Substitutions in an antibody Fv modelled against a putative reductase

The target was a putative reductase from Actinomycetes, possibly a single domain of it, with the sequence: MADLPAAVSIVTTTSATGELHGATISAVTSLSKTPPMLLVCLDANSETLAALEIGRGFLVHIVSESQQDVAMAFAGKGKEKFEKTEWSLSGSGCPRFDEATVVFECSVESMTPGGDHTIVVGNILAIDHAADRSPVVYHRQRMFATSSQ

The starting Fv, numbered sequentially along each chain, was: VH: DVQLQESGPSLVKPSQTLSLTCSVTGDSVSNVPWSWIRKFPGNRLEYMGYVFNKRNKYYNPSLKSRISITRDTSKNQYYLDLNSVTTEDTATYYCANAAFAYWGQGTLVTVSA VL: DIVLTQSPATLSVTPGNSVSLSCRASQSVGNNLHWYQQKSHESPRLLIKYASQRESGIPSRFSGSGSGTDFTLSINSVETEDFGMYFCQQRYKRNSTFGGGTKLEIK

Predicted complex (target, then binder):
Amino acid sequence: MADLPAAVSIVTTTSATGELHGATISAVTSLSKTPPMLLVCLDANSETLAALEIGRGFLVHIVSESQQDVAMAFAGKGKEKFEKTEWSLSGSGCPRFDEATVVFECSVESMTPGGDHTIVVGNILAIDHAADRSPVVYHRQRMFATSSQ
Amino acid sequence: DVQLQESGPSLVKPSQTLSLTCSVTGDSVSNVPWSWIRKFPGNRLEYMGYVFNKRNKYYNPSLKSRISITRDTSKNQYYLDLNSVTTEDTATYYCANAAFAYWGQGTLVTVSA
Amino acid sequence: DIVLTQSPATLSVTPGNSVSLSCRASQSVGNNLHWYQQKSHESPRLLIKYASQRESGIPSRFSGSGSGTDFTLSINSVETEDFGMYFCQQRYKRNSTFGGGTKLEIK
Repeated sequence: MADLPAAVSIVTTTSATGELHGATISAVTSLSKTPPMLLVCLDANSETLAALEIGRGFLVHIVSESQQDVAMAFAGKGKEKFEKTEWSLSGSGCPRFDEATVVFECSVESMTPGGDHTIVVGNILAIDHAADRSPVVYHRQRMFATSSQ
Repeated sequence: DVQLQESGPSLVKPSQTLSLTCSVTGDSVSNVPWSWIRKFPGNRLEYMGYVFNKRNKYYNPSLKSRISITRDTSKNQYYLDLNSVTTEDTATYYCANAAFAYWGQGTLVTVSA
Repeated sequence: DIVLTQSPATLSVTPGNSVSLSCRASQSVGNNLHWYQQKSHESPRLLIKYASQRESGIPSRFSGSGSGTDFTLSINSVETEDFGMYFCQQRYKRNSTFGGGTKLEIK
């Protein structure tokens, strides 16, 4: 699996009690055009997954090359990552990293176990993207910017 | 569950600073941004801003020169300071979480001489 | 600032009938439009998020529709507990704004 390139993404959400959660992931894919849907895979033991439930808002950030430090910070555990990073709040009250290549604003449609991960299907409610930013790809345990062509 | 309670004076004189406290109970608040909203006579609501920490906060531009929102995580409290008040600042003040899912009961503050 | 205009200002209805409340934005807010109910002496209660998504615990008689600039909150078969103020809110811009409200009252 380390040889499979994947876009580096950050999932953020806000729990029912208003607590912020977020995790760097590499398992993101489009799922449906009509209705617009994506899926993400979250570690079954993550606090970010534990904060999700059907209908909960969450954001999927396709990380840009300027955000590699943020992506590394959200690959670790601990609540200090929100203290040490700069973000704004989305319409659903979730942390948004405005310099991302794309931000998908989602609500949870379903959650299905898959081994040591859970597949979270999201309805895409809004998309914000910046065509002039290069995404970061995770491959062989390293992150690379996708340079122009 | 999370409970929010506003406290502070109900009467403030013009030109003074309005200072309110939001006390949070029922869960940890160390990782939660908090908002202030006010409701004027006549049912107009105004978003005032939020605070998480010194780096991550936002103030309504119409209030930016007069407003400060701060927190004290050791006391589980968040604060609103509004400087140089006028009678137009008479309103019910609510604290809420940033998703607007939990609201305090509100506290009426009257600004009059 | 994005101005939200709610109409009508007051809506009188006999319980059991259905109503629609309008919210119009001065510029597009996409789907980032949310609806609240506020009864007398209570705090606002979130009903609908992202224009059409019902918040957990909200009765199915409440529904929302619209996108961009024109939004509607519908209440099918109004119940006596539904009377009160209704507000729309946009969260598209960091400076979130609210509409002026619609008072739903018994006819």

All structures and outcomes reported here were computed from a structural model and, although plausible, have not been verified by measurement.

(1) Heavy Phe52Met, in CDR-H2, scored far below the starting design. The phenylalanine had packed against target Leu20, Phe82, Glu83 and Trp87, and with methionine the complex could not be modelled with confidence. Although both side chains are hydrophobic, a flexible thioether probably could not replace a flat, rigid ring in this partly aromatic site. The starting design remained the current lead.

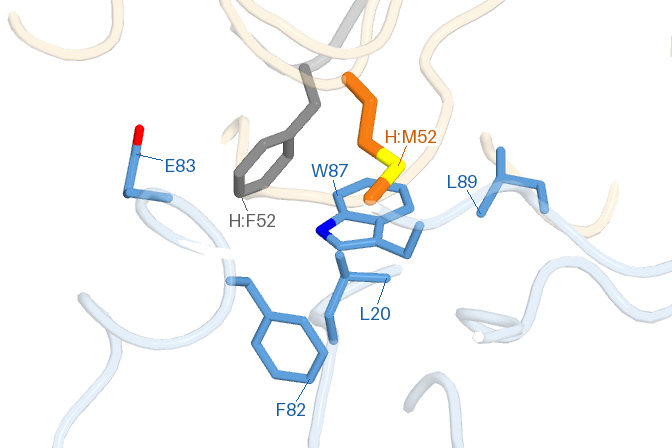
Heavy Phe52Met, laid onto the earlier pose beside target Leu20, Phe82, Glu83 and Trp87, with the old side chain in gray, the new one in orange and target residues in blue. Throughout, dashed lines are the polar contacts of just the one model drawn; only those that persist from model to model count as bonds in the text.

(2) Light Arg91Thr, in CDR-L3, left predicted binding essentially unchanged and was not kept. Like the arginine, threonine lay against target Gly91 and hydrogen-bonded to its backbone, so this contact apparently needed neither a long side chain nor a charge. Elsewhere, light Lys49 came close to the similarly charged target Arg56.

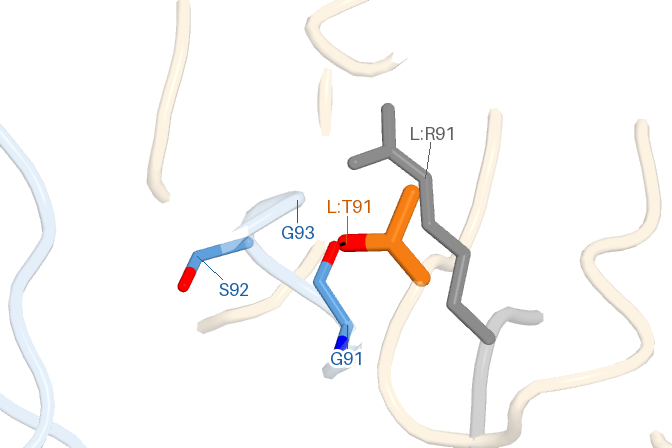
Light Arg91Thr with target Gly91, Ser92 and Gly93.

(3) Light Tyr50Glu, in CDR-L2, scored about level with the current lead and was set aside. The tyrosine had packed against target Ser92 and Leu125 and hydrogen-bonded to Glu105 and the Ser92 backbone, whereas glutamate only grazed Ser92 and Leu125. Light Asn32 gained packing against target Gly91, and light Lys49 again approached target Arg56. Either the tyrosine's contacts contributed little or the new packing offset their loss.

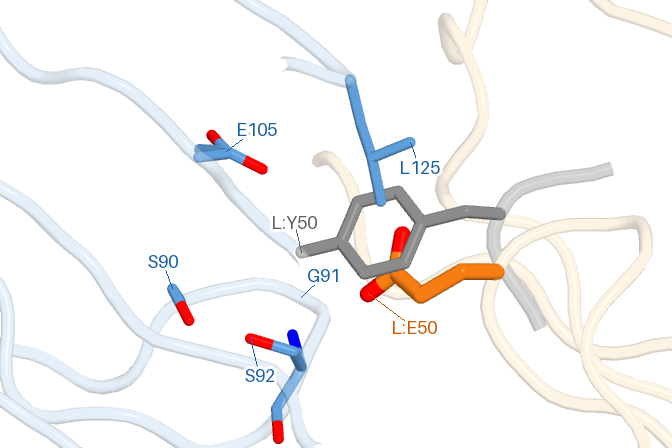
Light Tyr50Glu with target Gly91, Ser92, Glu105 and Leu125.

(4) Light Tyr50Lys was inferior to the current lead by the score and was rejected. Lysine also gave up the tyrosine's contacts, making only glancing contact with target Gly55 and Gly57. Light Gln53 lost its hydrogen bond to target Ser107, and heavy Asn31 its packing against target Lys79. Since glutamate had been tolerated, the missing ring was an unlikely sole cause. These further losses, or a positive charge near target Arg56, may have made the difference.

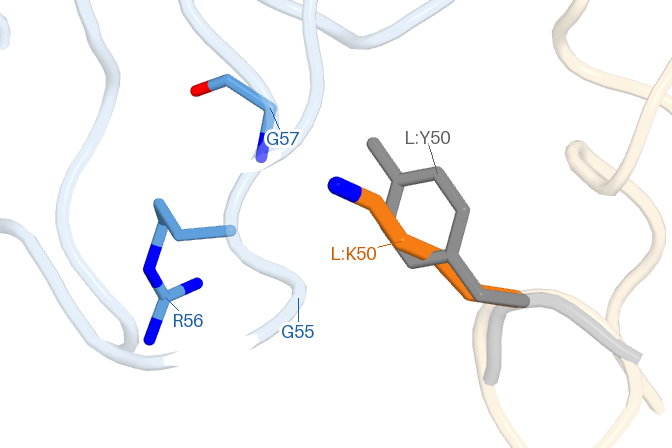
Light Tyr50Lys with target Gly55, Arg56 and Gly57, the old binder laid onto the new pose.

(5) With light Gln53Leu, in CDR-L2, predicted binding was improved, and this variant became the current lead. The glutamine had hydrogen-bonded to target Ser107, while leucine packed against target Glu53 in a shifted pose. Light Lys49, a framework residue, formed a salt bridge with that glutamate, though it also lay near target Arg56, and heavy Asn97 gained a hydrogen bond to the backbone of target Thr17. Light Tyr50 lost its packing against target Ser92 and Leu125 and its bond to Glu105. The benefit may therefore have come from the new arrangement as a whole as much as from the leucine's own contact.

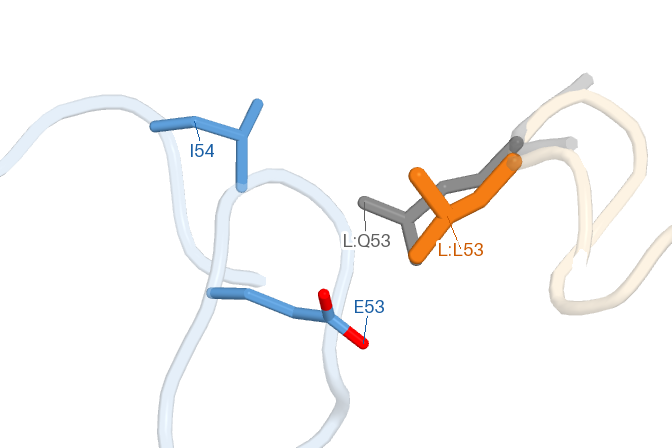
Light Gln53Leu with target Glu53 and Ile54, the old binder laid onto the new pose.

(6) Light Asn32Gly, in CDR-L1, made no appreciable difference to predicted binding and was not retained. In the current lead, the asparagine hydrogen-bonded to the backbone of target Gly91 and packed against Ser92. Glycine made no lasting contact, which suggested that these interactions had been worth little. A hydrogen bond can yield a small net return when both partners must first give up water.

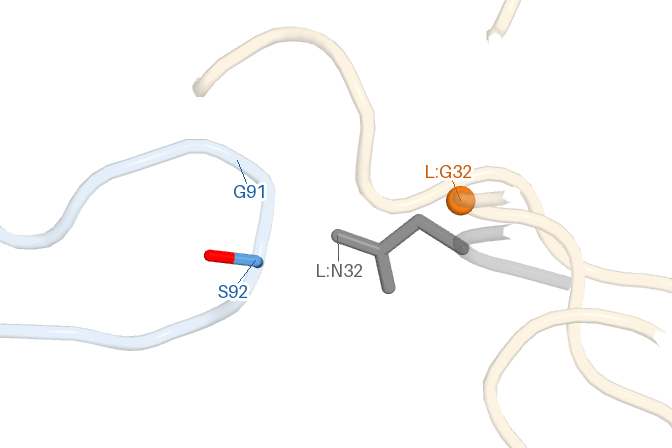
Light Asn32Gly with target Gly91 and Ser92.

(7) Heavy Phe52Met, now made on the lead carrying light Leu53, scored far below that lead and was discarded. The phenylalanine had kept its packing against target Leu20, Phe82, Glu83 and Trp87 through the shift, and its replacement again left no reliable model of the complex. The same result in both backgrounds pointed to this ring as an anchor of the interface.

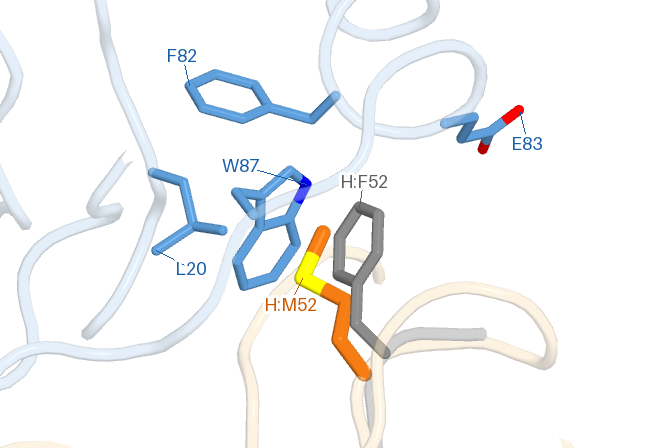
Heavy Phe52Met with target Leu20, Phe82, Glu83 and Trp87.

(8) Predicted binding was about the same after heavy Ser28Lys, in CDR-H1, so the current lead stood. The serine had hydrogen-bonded to target Glu19. Lysine could in principle have paired with that carboxylate but formed no stable contact with the target. The serine's bond thus appeared dispensable, and a nearby opposite charge did not ensure a salt bridge.

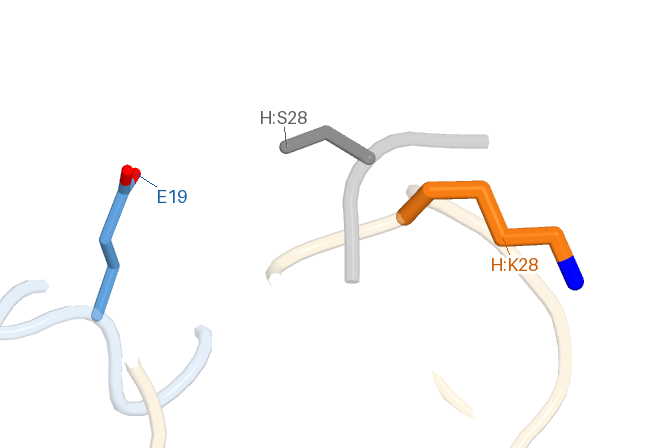
Heavy Ser28Lys with target Glu19.

(9) Light Tyr92Phe, in CDR-L3, proved superior by the score and was carried forward with light Leu53. The tyrosine had shared a backbone-to-backbone hydrogen bond with target Gly91, whereas phenylalanine only brushed Gly91, Ser92 and Glu105. Two hydrogen bonds appeared elsewhere, from light Asn31 to the backbone of target Gly55 and from light Arg94 to target Ser88. As the substituted residue itself lost contact, the gain was probably indirect, with removal of the hydroxyl perhaps letting the light-chain loops settle differently.

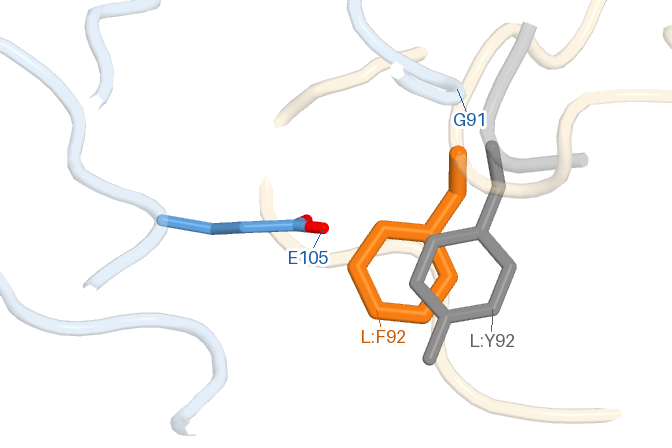
Light Tyr92Phe with target Gly91 and Glu105.

(10) Heavy Val32Ile, in CDR-H1, scored on a par with the current lead and was not adopted. Both β-branched side chains packed against target Gly18 and Glu19. The site evidently had room for one more carbon but offered it no new partner.

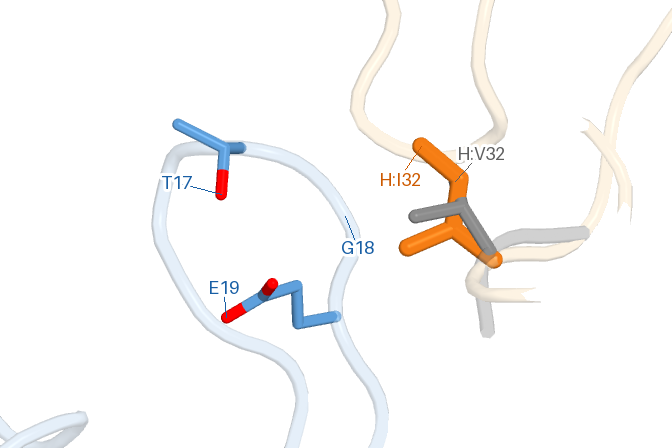
Heavy Val32Ile with target Thr17, Gly18 and Glu19.

(11) Light Arg91Gln reduced predicted binding and was rejected. The arginine by then made a backbone-to-backbone hydrogen bond with target Ser92, and glutamine preserved it, so the contacts did not explain the decline. Threonine had been tolerated here before the pose shifted, which argued against a general need for arginine and left open whether the side chain or the changed background was responsible.

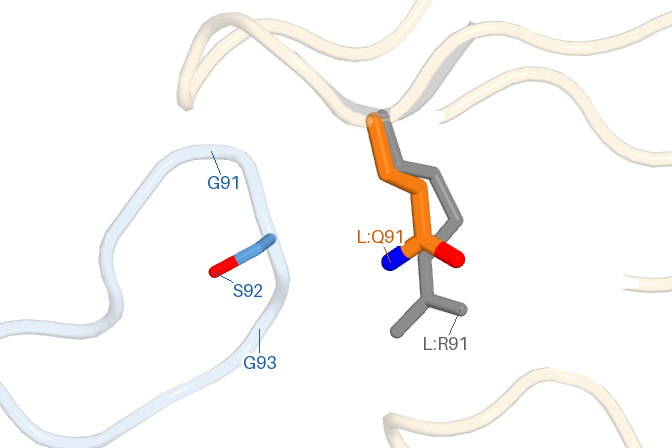
Light Arg91Gln with target Gly91, Ser92 and Gly93.

(12) Light Ser96Thr, in CDR-L3, scored below the current lead and was dropped. Neither residue contacted the target consistently, but light Asn31 lost its hydrogen bond to the backbone of target Gly55. The added methyl group may have disturbed the packing of the loops and so affected the interface from a distance.

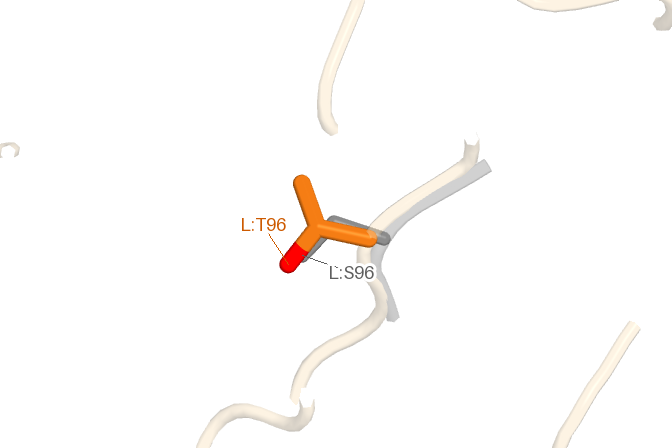
Light Ser96Thr, with the old binder laid onto the new pose and no target residue near enough to be drawn.

(13) Light Asn32Met scored above the current lead and replaced it, joining light Leu53 and Phe92. In this background the asparagine had only skimmed target Ser92 and Leu125, while methionine packed against both. Its longer, nonpolar side chain was well suited to covering a leucine. Together with the neutral glycine variant, this suggested that asparagine had added little at a position where greater reach could provide useful hydrophobic contact.

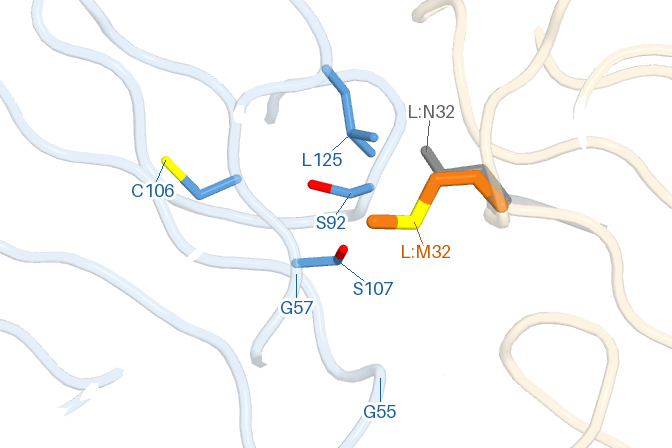
Light Asn32Met with target Gly55, Gly57, Ser92 and Leu125.

(14) For light Arg94Gln, in CDR-L3, predicted binding was effectively unchanged, and the arginine was retained. It had hydrogen-bonded to target Ser88 and the Leu89 backbone while lying close to target Arg96. Glutamine kept only the bond to Leu89. Relief of the charge repulsion may have balanced the loss of the Ser88 bond.

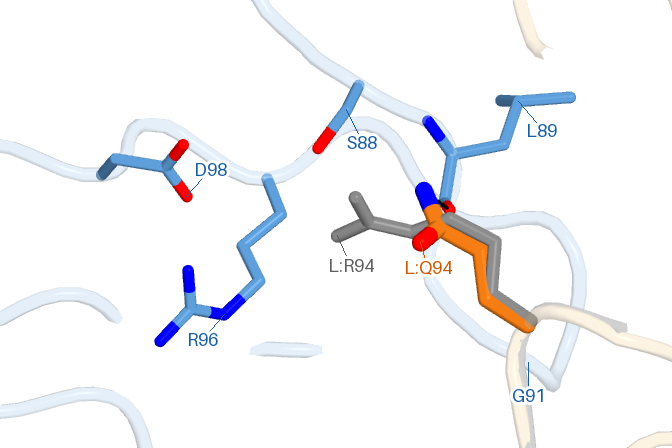
Light Arg94Gln with target Ser88, Leu89 and Arg96.

(15) Light Ser52Thr, in CDR-L2, scored much the same as the current lead and was not kept. Neither side chain engaged the target steadily, consistent with a conservative substitution outside the contact surface.

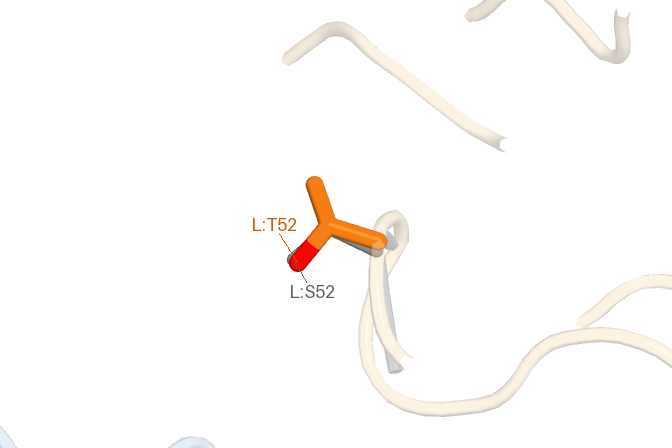
Light Ser52Thr, with no target residue near enough to be drawn.

The best design overall was variant 13, which combined light Gln53Leu, Tyr92Phe and Asn32Met with an unaltered heavy chain. It scored far above the starting design, and its interface was predicted with confidence.

Its sequence was: VH: DVQLQESGPSLVKPSQTLSLTCSVTGDSVSNVPWSWIRKFPGNRLEYMGYVFNKRNKYYNPSLKSRISITRDTSKNQYYLDLNSVTTEDTATYYCANAAFAYWGQGTLVTVSA VL: DIVLTQSPATLSVTPGNSVSLSCRASQSVGNMLHWYQQKSHESPRLLIKYASLRESGIPSRFSGSGSGTDFTLSINSVETEDFGMYFCQQRFKRNSTFGGGTKLEIK

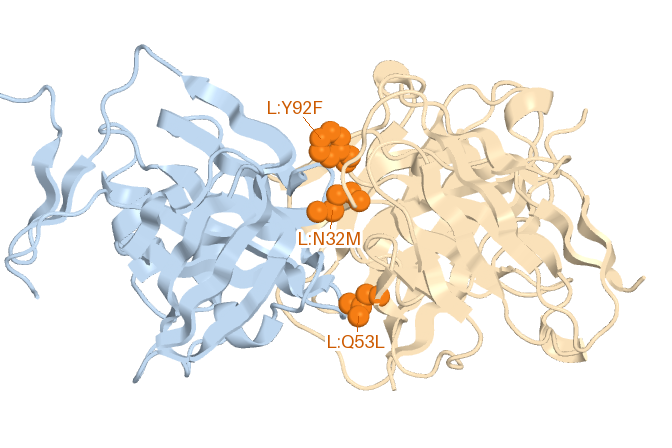
The whole final complex, with the target in pale blue, the binder in pale orange and the side chains that differ from the start as orange spheres.

For this target, the predictions favored an aromatic anchor at heavy 52, where phenylalanine met target Leu20, Phe82, Glu83 and Trp87. Around it, heavy Asn53 and Asn56 hydrogen-bonded to the target backbone between Phe82 and Trp87, heavy Arg71 paired with target Glu83, and heavy Pro33 and Tyr50 packed against target Leu89, although none of these supporting residues was varied. Either valine or isoleucine served at heavy 32.

On the light chain, the predictions favored nonpolar side chains: methionine at 32 to reach target Ser92 and Leu125, leucine at 53 against target Glu53 with light Lys49 supplying the salt bridge, and phenylalanine over tyrosine at 92. Light Asn31 bonding to the backbone of target Gly55 also accompanied the better scores, whereas individual polar contacts from heavy Ser28 and light Asn32 appeared expendable. The model disfavored methionine at heavy 52 most strongly, and also lysine at light 50, glutamine at light 91 and threonine at light 96.